Researcher: The target is a replication-relaxation family protein from Evansella, possibly just one domain. The site spans a strand, a short helix and adjoining loops near its C-terminus.

Target sequence: MIHRDKQIIKAVEKFRCLERYHIERMFFNHCQRPQNNANISLKRLRDRGYLVKAPSRMPYVYIPKSNTSIKRNSNKIDHFLAIADTFIDLAQPKTFDIEPRFNADVRPDIWVVFRNSPFYFEVQRTVYSQKVMQKKIDLYEEFYKSGEWQSFKWQPKNKKVFPYVILLSDCKYDLKTKNVKVFQFKSVHDILITLQTAK

Starting nanobody, numbered sequentially along the chain: QVQLQESGGGLVQAGGSLRLSCAASGSISGIYFMGWYRQAPGKEREQVAGIFSDGSTNYADSVKGRFTISRDNDTVYLQMNSLKPEDTAVYYCAALIELRSSPGTGYLYWGQGTQVTVSS

Predicted complex (target, then binder):
């Protein structure tokens, strides 16, 4: 098994599922025929039993044989594909944690370091009511109050930073917060052109 | 609601100057960022300049030394000097705005754009 094949398997495991598009952008972007090369590798890895495909999906969704828990869960597949899309659109940041877990009840979709600053992302795939979205944001406020975030190893030495919360959504919400800063965008492109972080 | 209104575009000869303005209106409690962007036909929209609430600024390399962004309350300006034909584009204002009704949160708003044409 070549080194790139091992990297592809690890990426599909990390993201829980990926399409050829994500694999193409991650591993074959500079190839002469990137779509064809990705298809060849994915077929080889599936034929050798490292990857399976989700049933009844076009384009194909690849799932690691080592963890097929979402294979028949279309909502979970769509959720993880939206996270993978965000990773590609952010230009594949080196620090990108999917569904980080805390003692607090908050469940961010992503923790990412981008332009030298930390962010939590809420990637909206379905339209939530104003009330449901406010409850999700209230969990970030409770997380802030808990102080748990101040002890994380990525924290700067001198001052503790609570990440901005980015809400990716087609809907505009009238949210209220006390300590947590929430920024709403329709796309990662809009993030890239507006958010400025410490140099 | 919130409106961003650009003005000051037009036709100018190469080497000339223009000053763009963008006024934000609505029930605004704060503005985290205001910026100018441009899009030429057949090209992607690109950032020209930005100004943050702390007064810090950034500029695209292609306009450094020629363009100056400034802000007065809820109005942002772009002074464009030594204009070149390649500066021809629709110029858009954008702002990351906190509404009075939504403390602690911001949303990105866009203006409709103003045309700048630099003739050779």

Modeller: These structures and binding effects, however plausible, are computed rather than measured. Each step is compared with the reference, the best design so far.

Researcher: What comes of changing proline 103 to methionine and glycine 104 to phenylalanine, in CDR3?

Modeller: Predicted affinity falls sharply. Phe104 adds packing on the target's Lys178 and Lys181, but Met103 lacks proline's contact with Lys176, and the binder's Tyr32 loses its hydrogen bond to Lys181. Either substitution could be responsible.

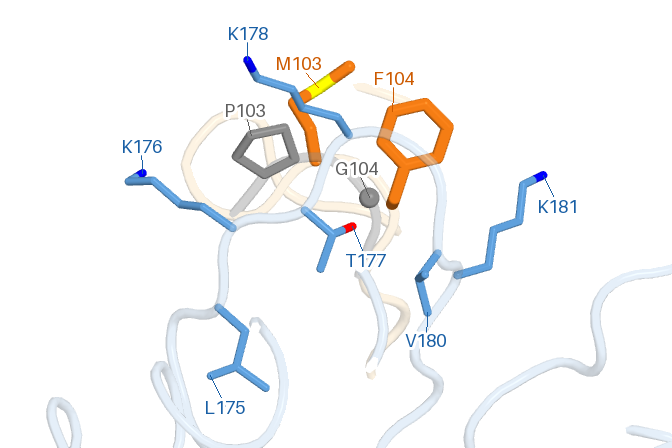
Proline 103 to methionine and glycine 104 to phenylalanine near target Lys176, Lys178 and Lys181, with old side chains gray, new ones orange and target residues blue. Dashes in these pictures mark polar contacts in a single prediction; only those that persist from model to model count as bonds in the text.

Researcher: And glycine 106 to leucine, in the same loop?

Modeller: That is predicted to bind better and becomes the reference. Leucine keeps glycine's backbone hydrogen bonds to target Val182 and Gln184 while adding a side chain against Phe183. Covering that hydrophobic ring probably helps.

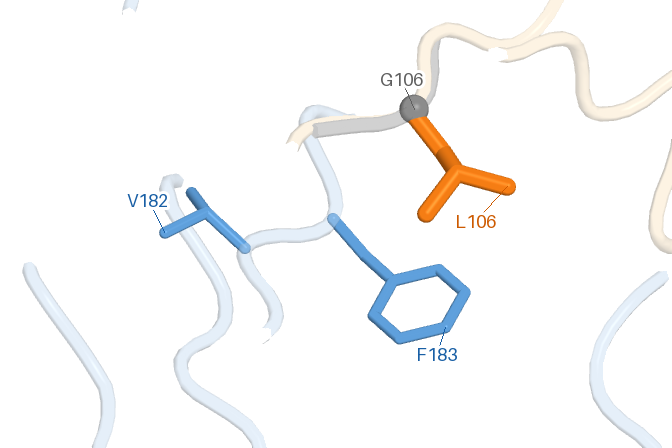
Glycine 106 to leucine, with target Val182 and Phe183.

Researcher: How about serine 56 to histidine, in CDR2?

Modeller: Predicted affinity hardly moves, so serine stays. It has no steady contact, and histidine reaches the target's Ala198, but that small peripheral contact apparently adds little.

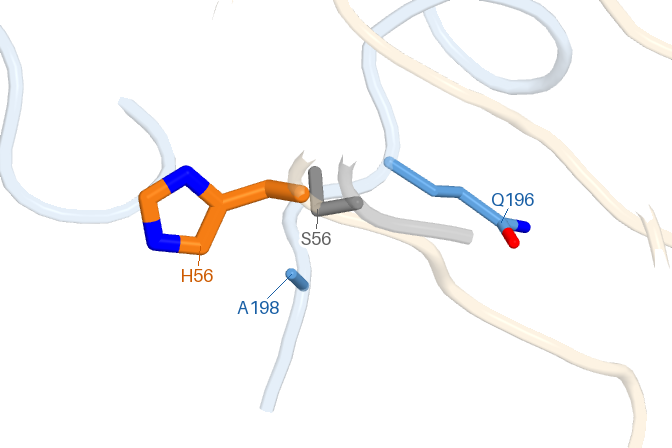
Serine 56 to histidine, with target Gln196 and Ala198.

Researcher: Back in CDR3, what about serine 101 to threonine with proline 103 to leucine?

Modeller: The pair is expected to hurt and is dropped. Residue 101 only grazes target Lys176 either way. Leu103 keeps the backbone hydrogen bond to Thr177 but gives up proline's packing on Lys176.

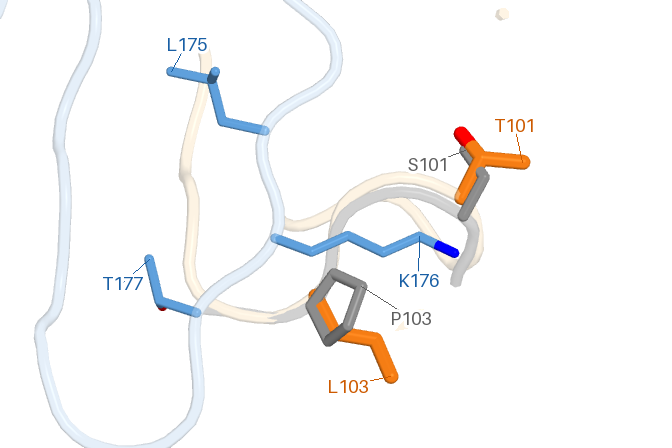
Serine 101 to threonine and proline 103 to leucine, with target Lys176 and Thr177.

Researcher: What does proline 103 to threonine do alone?

Modeller: By the model, that design is much less likely to bind. Again the Thr177 bond survives and the Lys176 packing goes. This isolates proline's importance: its ring restricts the backbone and may hold the loop in a shape that fits.

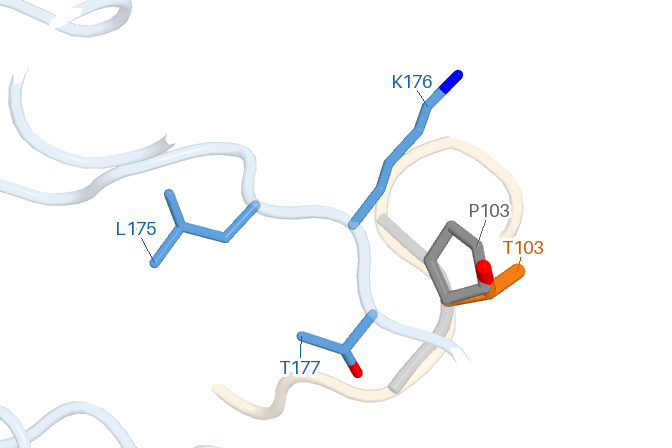
Proline 103 to threonine, with target Leu175, Lys176 and Thr177.

Researcher: And glutamate 98 to glutamine with proline 103 to glutamate, both in CDR3?

Modeller: They are predicted to be very harmful. Neither residue at 98 touches the target steadily. Glu103 bonds to target Thr177 through its backbone, but neither packs on Lys176 nor forms a salt bridge with it. Losing proline is the likelier cause.

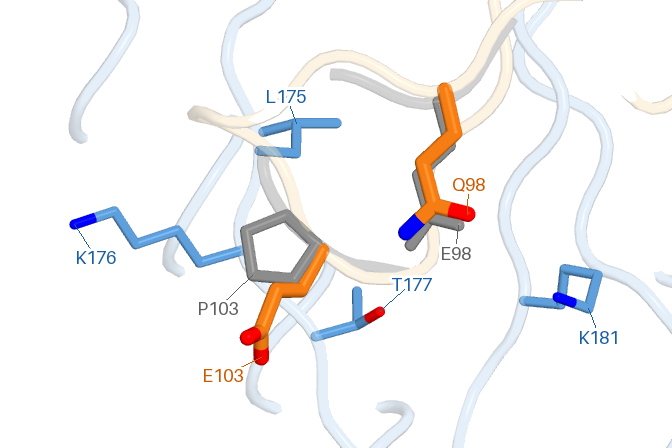
Glutamate 98 to glutamine and proline 103 to glutamate, with target Lys176, Thr177 and Lys181.

Researcher: What about tyrosine 32 to leucine, in CDR1, with leucine 106 to alanine?

Modeller: Predicted affinity drops steeply. Both positions still touch target Phe183, though the binder's Pro103 comes off Lys176. Smaller side chains may cover Phe183 less well, but their effects cannot be separated.

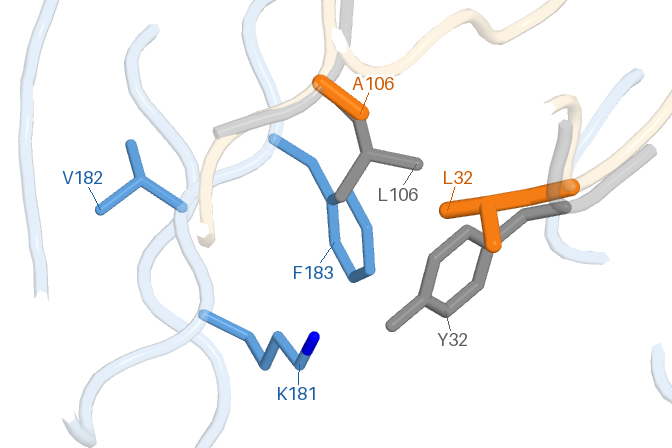
Tyrosine 32 to leucine and leucine 106 to alanine, with target Lys181, Val182 and Phe183.

Researcher: Suppose we change tyrosine 32 to phenylalanine and glutamate 98 to glycine?

Modeller: That is predicted to bind far worse. Phe32 keeps tyrosine's contact with target Phe183 and adds Leu195, while position 98 still has no steady partner. The binder's Pro103 again leaves Lys176. Glycine might loosen CDR3, but the contacts do not settle the cause.

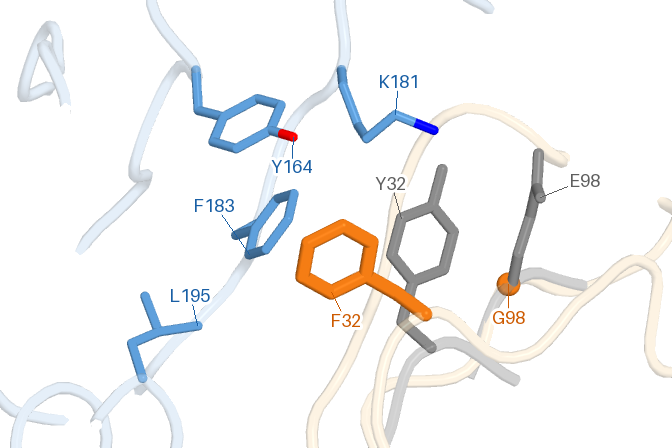
Tyrosine 32 to phenylalanine and glutamate 98 to glycine, with target Lys181, Phe183 and Leu195.

Researcher: How does phenylalanine 33 to histidine, in CDR1, fare with glycine 104 to aspartate?

Modeller: The combination is expected to hurt badly. His33 trades packing on target Thr194 for a hydrogen bond to its backbone, and Asp104 forms a salt bridge with Lys181. Meanwhile the binder's Pro103 loses its hold on Lys176 and Thr177. Exposed polar contacts compete with water, so the gains may be worth little.

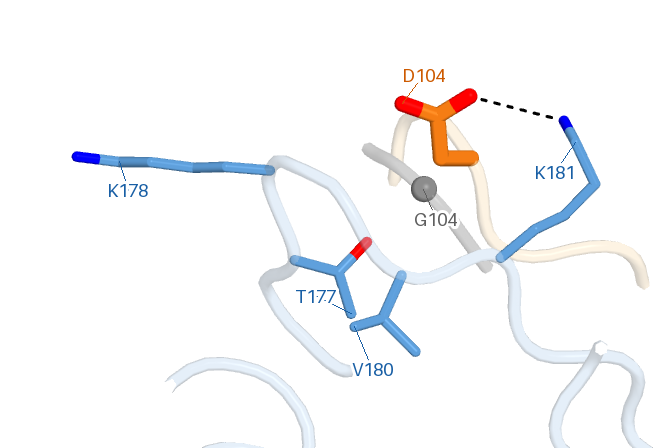
Glycine 104 to aspartate, with target Thr177, Lys178 and Lys181.

Researcher: And tyrosine 107 to alanine, in CDR3?

Modeller: It is predicted to be harmless, though no improvement, so the reference stands. Tyrosine contacts target Lys172, Tyr173 and Gln184, whereas alanine keeps only Lys172. The ring seems dispensable, perhaps partly because the binder's Leu108 gains a backbone hydrogen bond to Lys172.

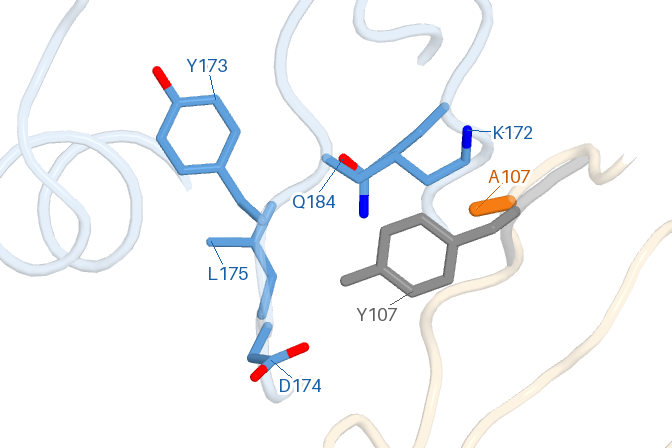
Tyrosine 107 to alanine, with target Lys172, Tyr173 and Gln184.

Researcher: In that same stretch, what about threonine 105 to isoleucine with tyrosine 107 to serine?

Modeller: Predicted affinity rises, and both join the reference. Isoleucine gives up threonine's hydrogen bond to the backbone of target Leu175, but still packs on Leu175 and Val182 and also reaches Gln184. A nonpolar side chain plausibly suits that hydrophobic patch. Ser107 leaves Tyr173 and hydrogen-bonds to Gln184. The credit belongs to the pair.

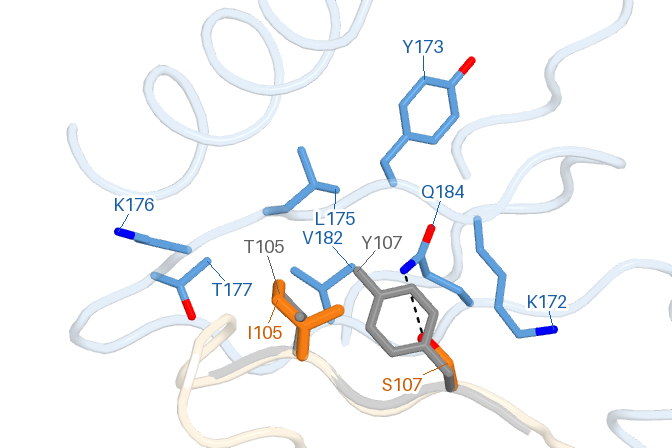
Threonine 105 to isoleucine and tyrosine 107 to serine, with target Lys172, Leu175, Val182 and Gln184.

Researcher: What happens with leucine 108 to lysine, also in CDR3?

Modeller: The variant is far less likely to bind, by the model, and its placement on the target is uncertain. Leucine lies against target Phe185, Asp190 and Thr194. Lysine's contacts are unknown, but a charge may be costly beside that aromatic ring, even with an aspartate nearby.

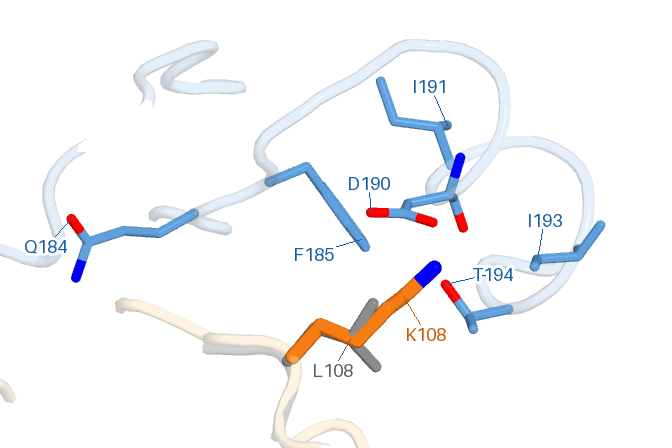
Leucine 108 to lysine, overlaid on the reference's pose, with target Phe185, Asp190 and Thr194.

Researcher: And phenylalanine 52 to valine, in CDR2, with leucine 106 to valine?

Modeller: Together they are expected to help, and both carry forward. The valines keep their predecessors' contacts, including target Gln196 for position 52 and Lys181 and Phe183 for 106. The binder's Tyr32 now packs on and hydrogen-bonds to Lys181, and its Phe33 reaches Gln196. Trimming may let these neighbours settle closer, and valine favors strand geometry, but neither substitution is isolated.

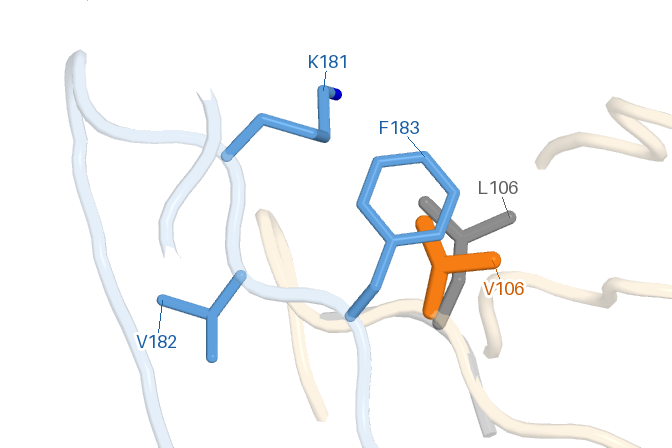
Leucine 106 to valine, with target Lys181, Val182 and Phe183.

Researcher: What about glycine 104 to serine with serine 107 to aspartate?

Modeller: Predicted binding is about the same, so neither is kept. Ser104 adds packing on target Thr177 and Lys181 and a hydrogen bond to Lys178's backbone, while Asp107 adds a salt bridge with Lys172. The binder's Pro103 loses its Lys176 packing and part of its bonding to Thr177. Gains and losses may cancel, suggesting that proline offers more than those contacts.

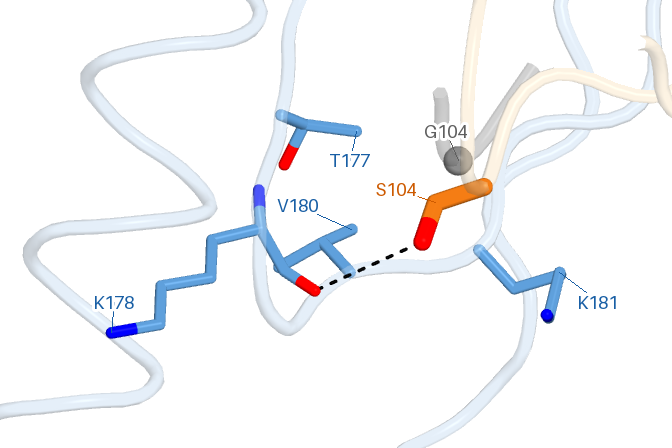
Glycine 104 to serine, with target Thr177, Lys178 and Lys181.

Researcher: And leucine 96 to tyrosine with proline 103 to serine, both in CDR3?

Modeller: Predicted affinity falls a long way, leaving the reference unchanged. Tyr96 gains a hydrogen bond to target Asp190 but abandons leucine's packing on Phe183 and Leu195. Ser103 loses Lys176 and only brushes Thr177. Both substitutions could contribute.

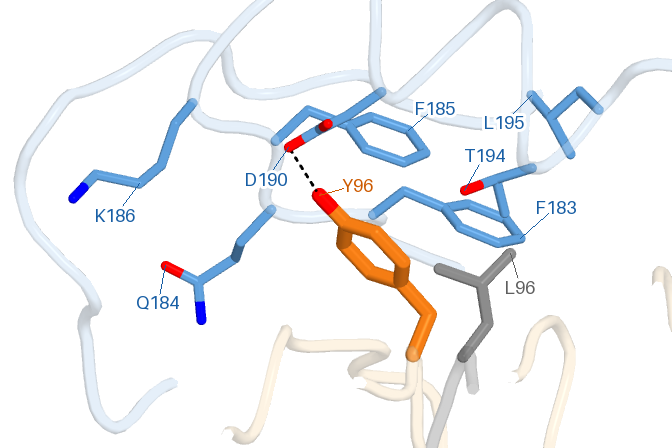
Leucine 96 to tyrosine, with target Phe183, Phe185, Asp190 and Leu195.

Researcher: Which design comes out best overall?

Modeller: The one with Val52, Ile105, Val106 and Ser107. It is predicted to bind far better than the start, with a confidently modelled interface.

Final sequence: QVQLQESGGGLVQAGGSLRLSCAASGSISGIYFMGWYRQAPGKEREQVAGIVSDGSTNYADSVKGRFTISRDNDTVYLQMNSLKPEDTAVYYCAALIELRSSPGIVSLYWGQGTQVTVSS

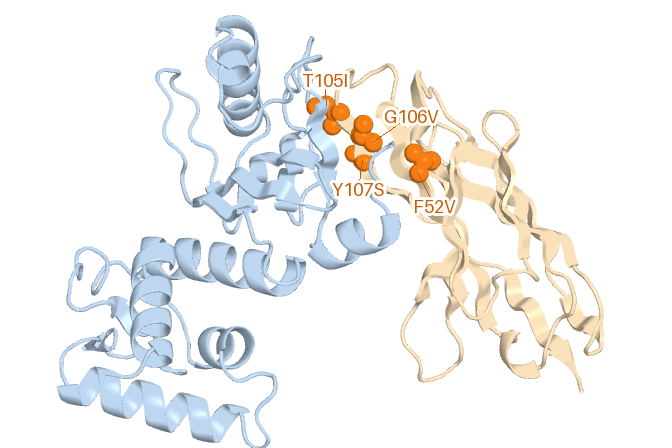
The whole final complex, with the target pale blue, the binder pale orange and side chains that differ from the start as orange spheres.

Researcher: What does this target want from a binder?

Modeller: The predictions favor a CDR3 that pairs its backbone with target Val182 and Gln184, through binder positions 104 and 106, and surrounds that pairing with aliphatic side chains. Isoleucine at 105 meets Leu175 and Val182, valine or leucine at 106 covers Phe183, and leucines at 96 and 108 rest on Phe185 and Thr194.

They also favor proline at 103, against target Lys176 and Thr177, with a small residue beside it at 104. Position 107 needs no ring. The binder's Tyr32 and Phe33 appear worth keeping, though neither is changed alone, and its framework Tyr37 and Trp110 cover target Ile193.

They argue against replacing Pro103, putting lysine at 108, or assuming that an extra salt bridge or peripheral contact means better binding.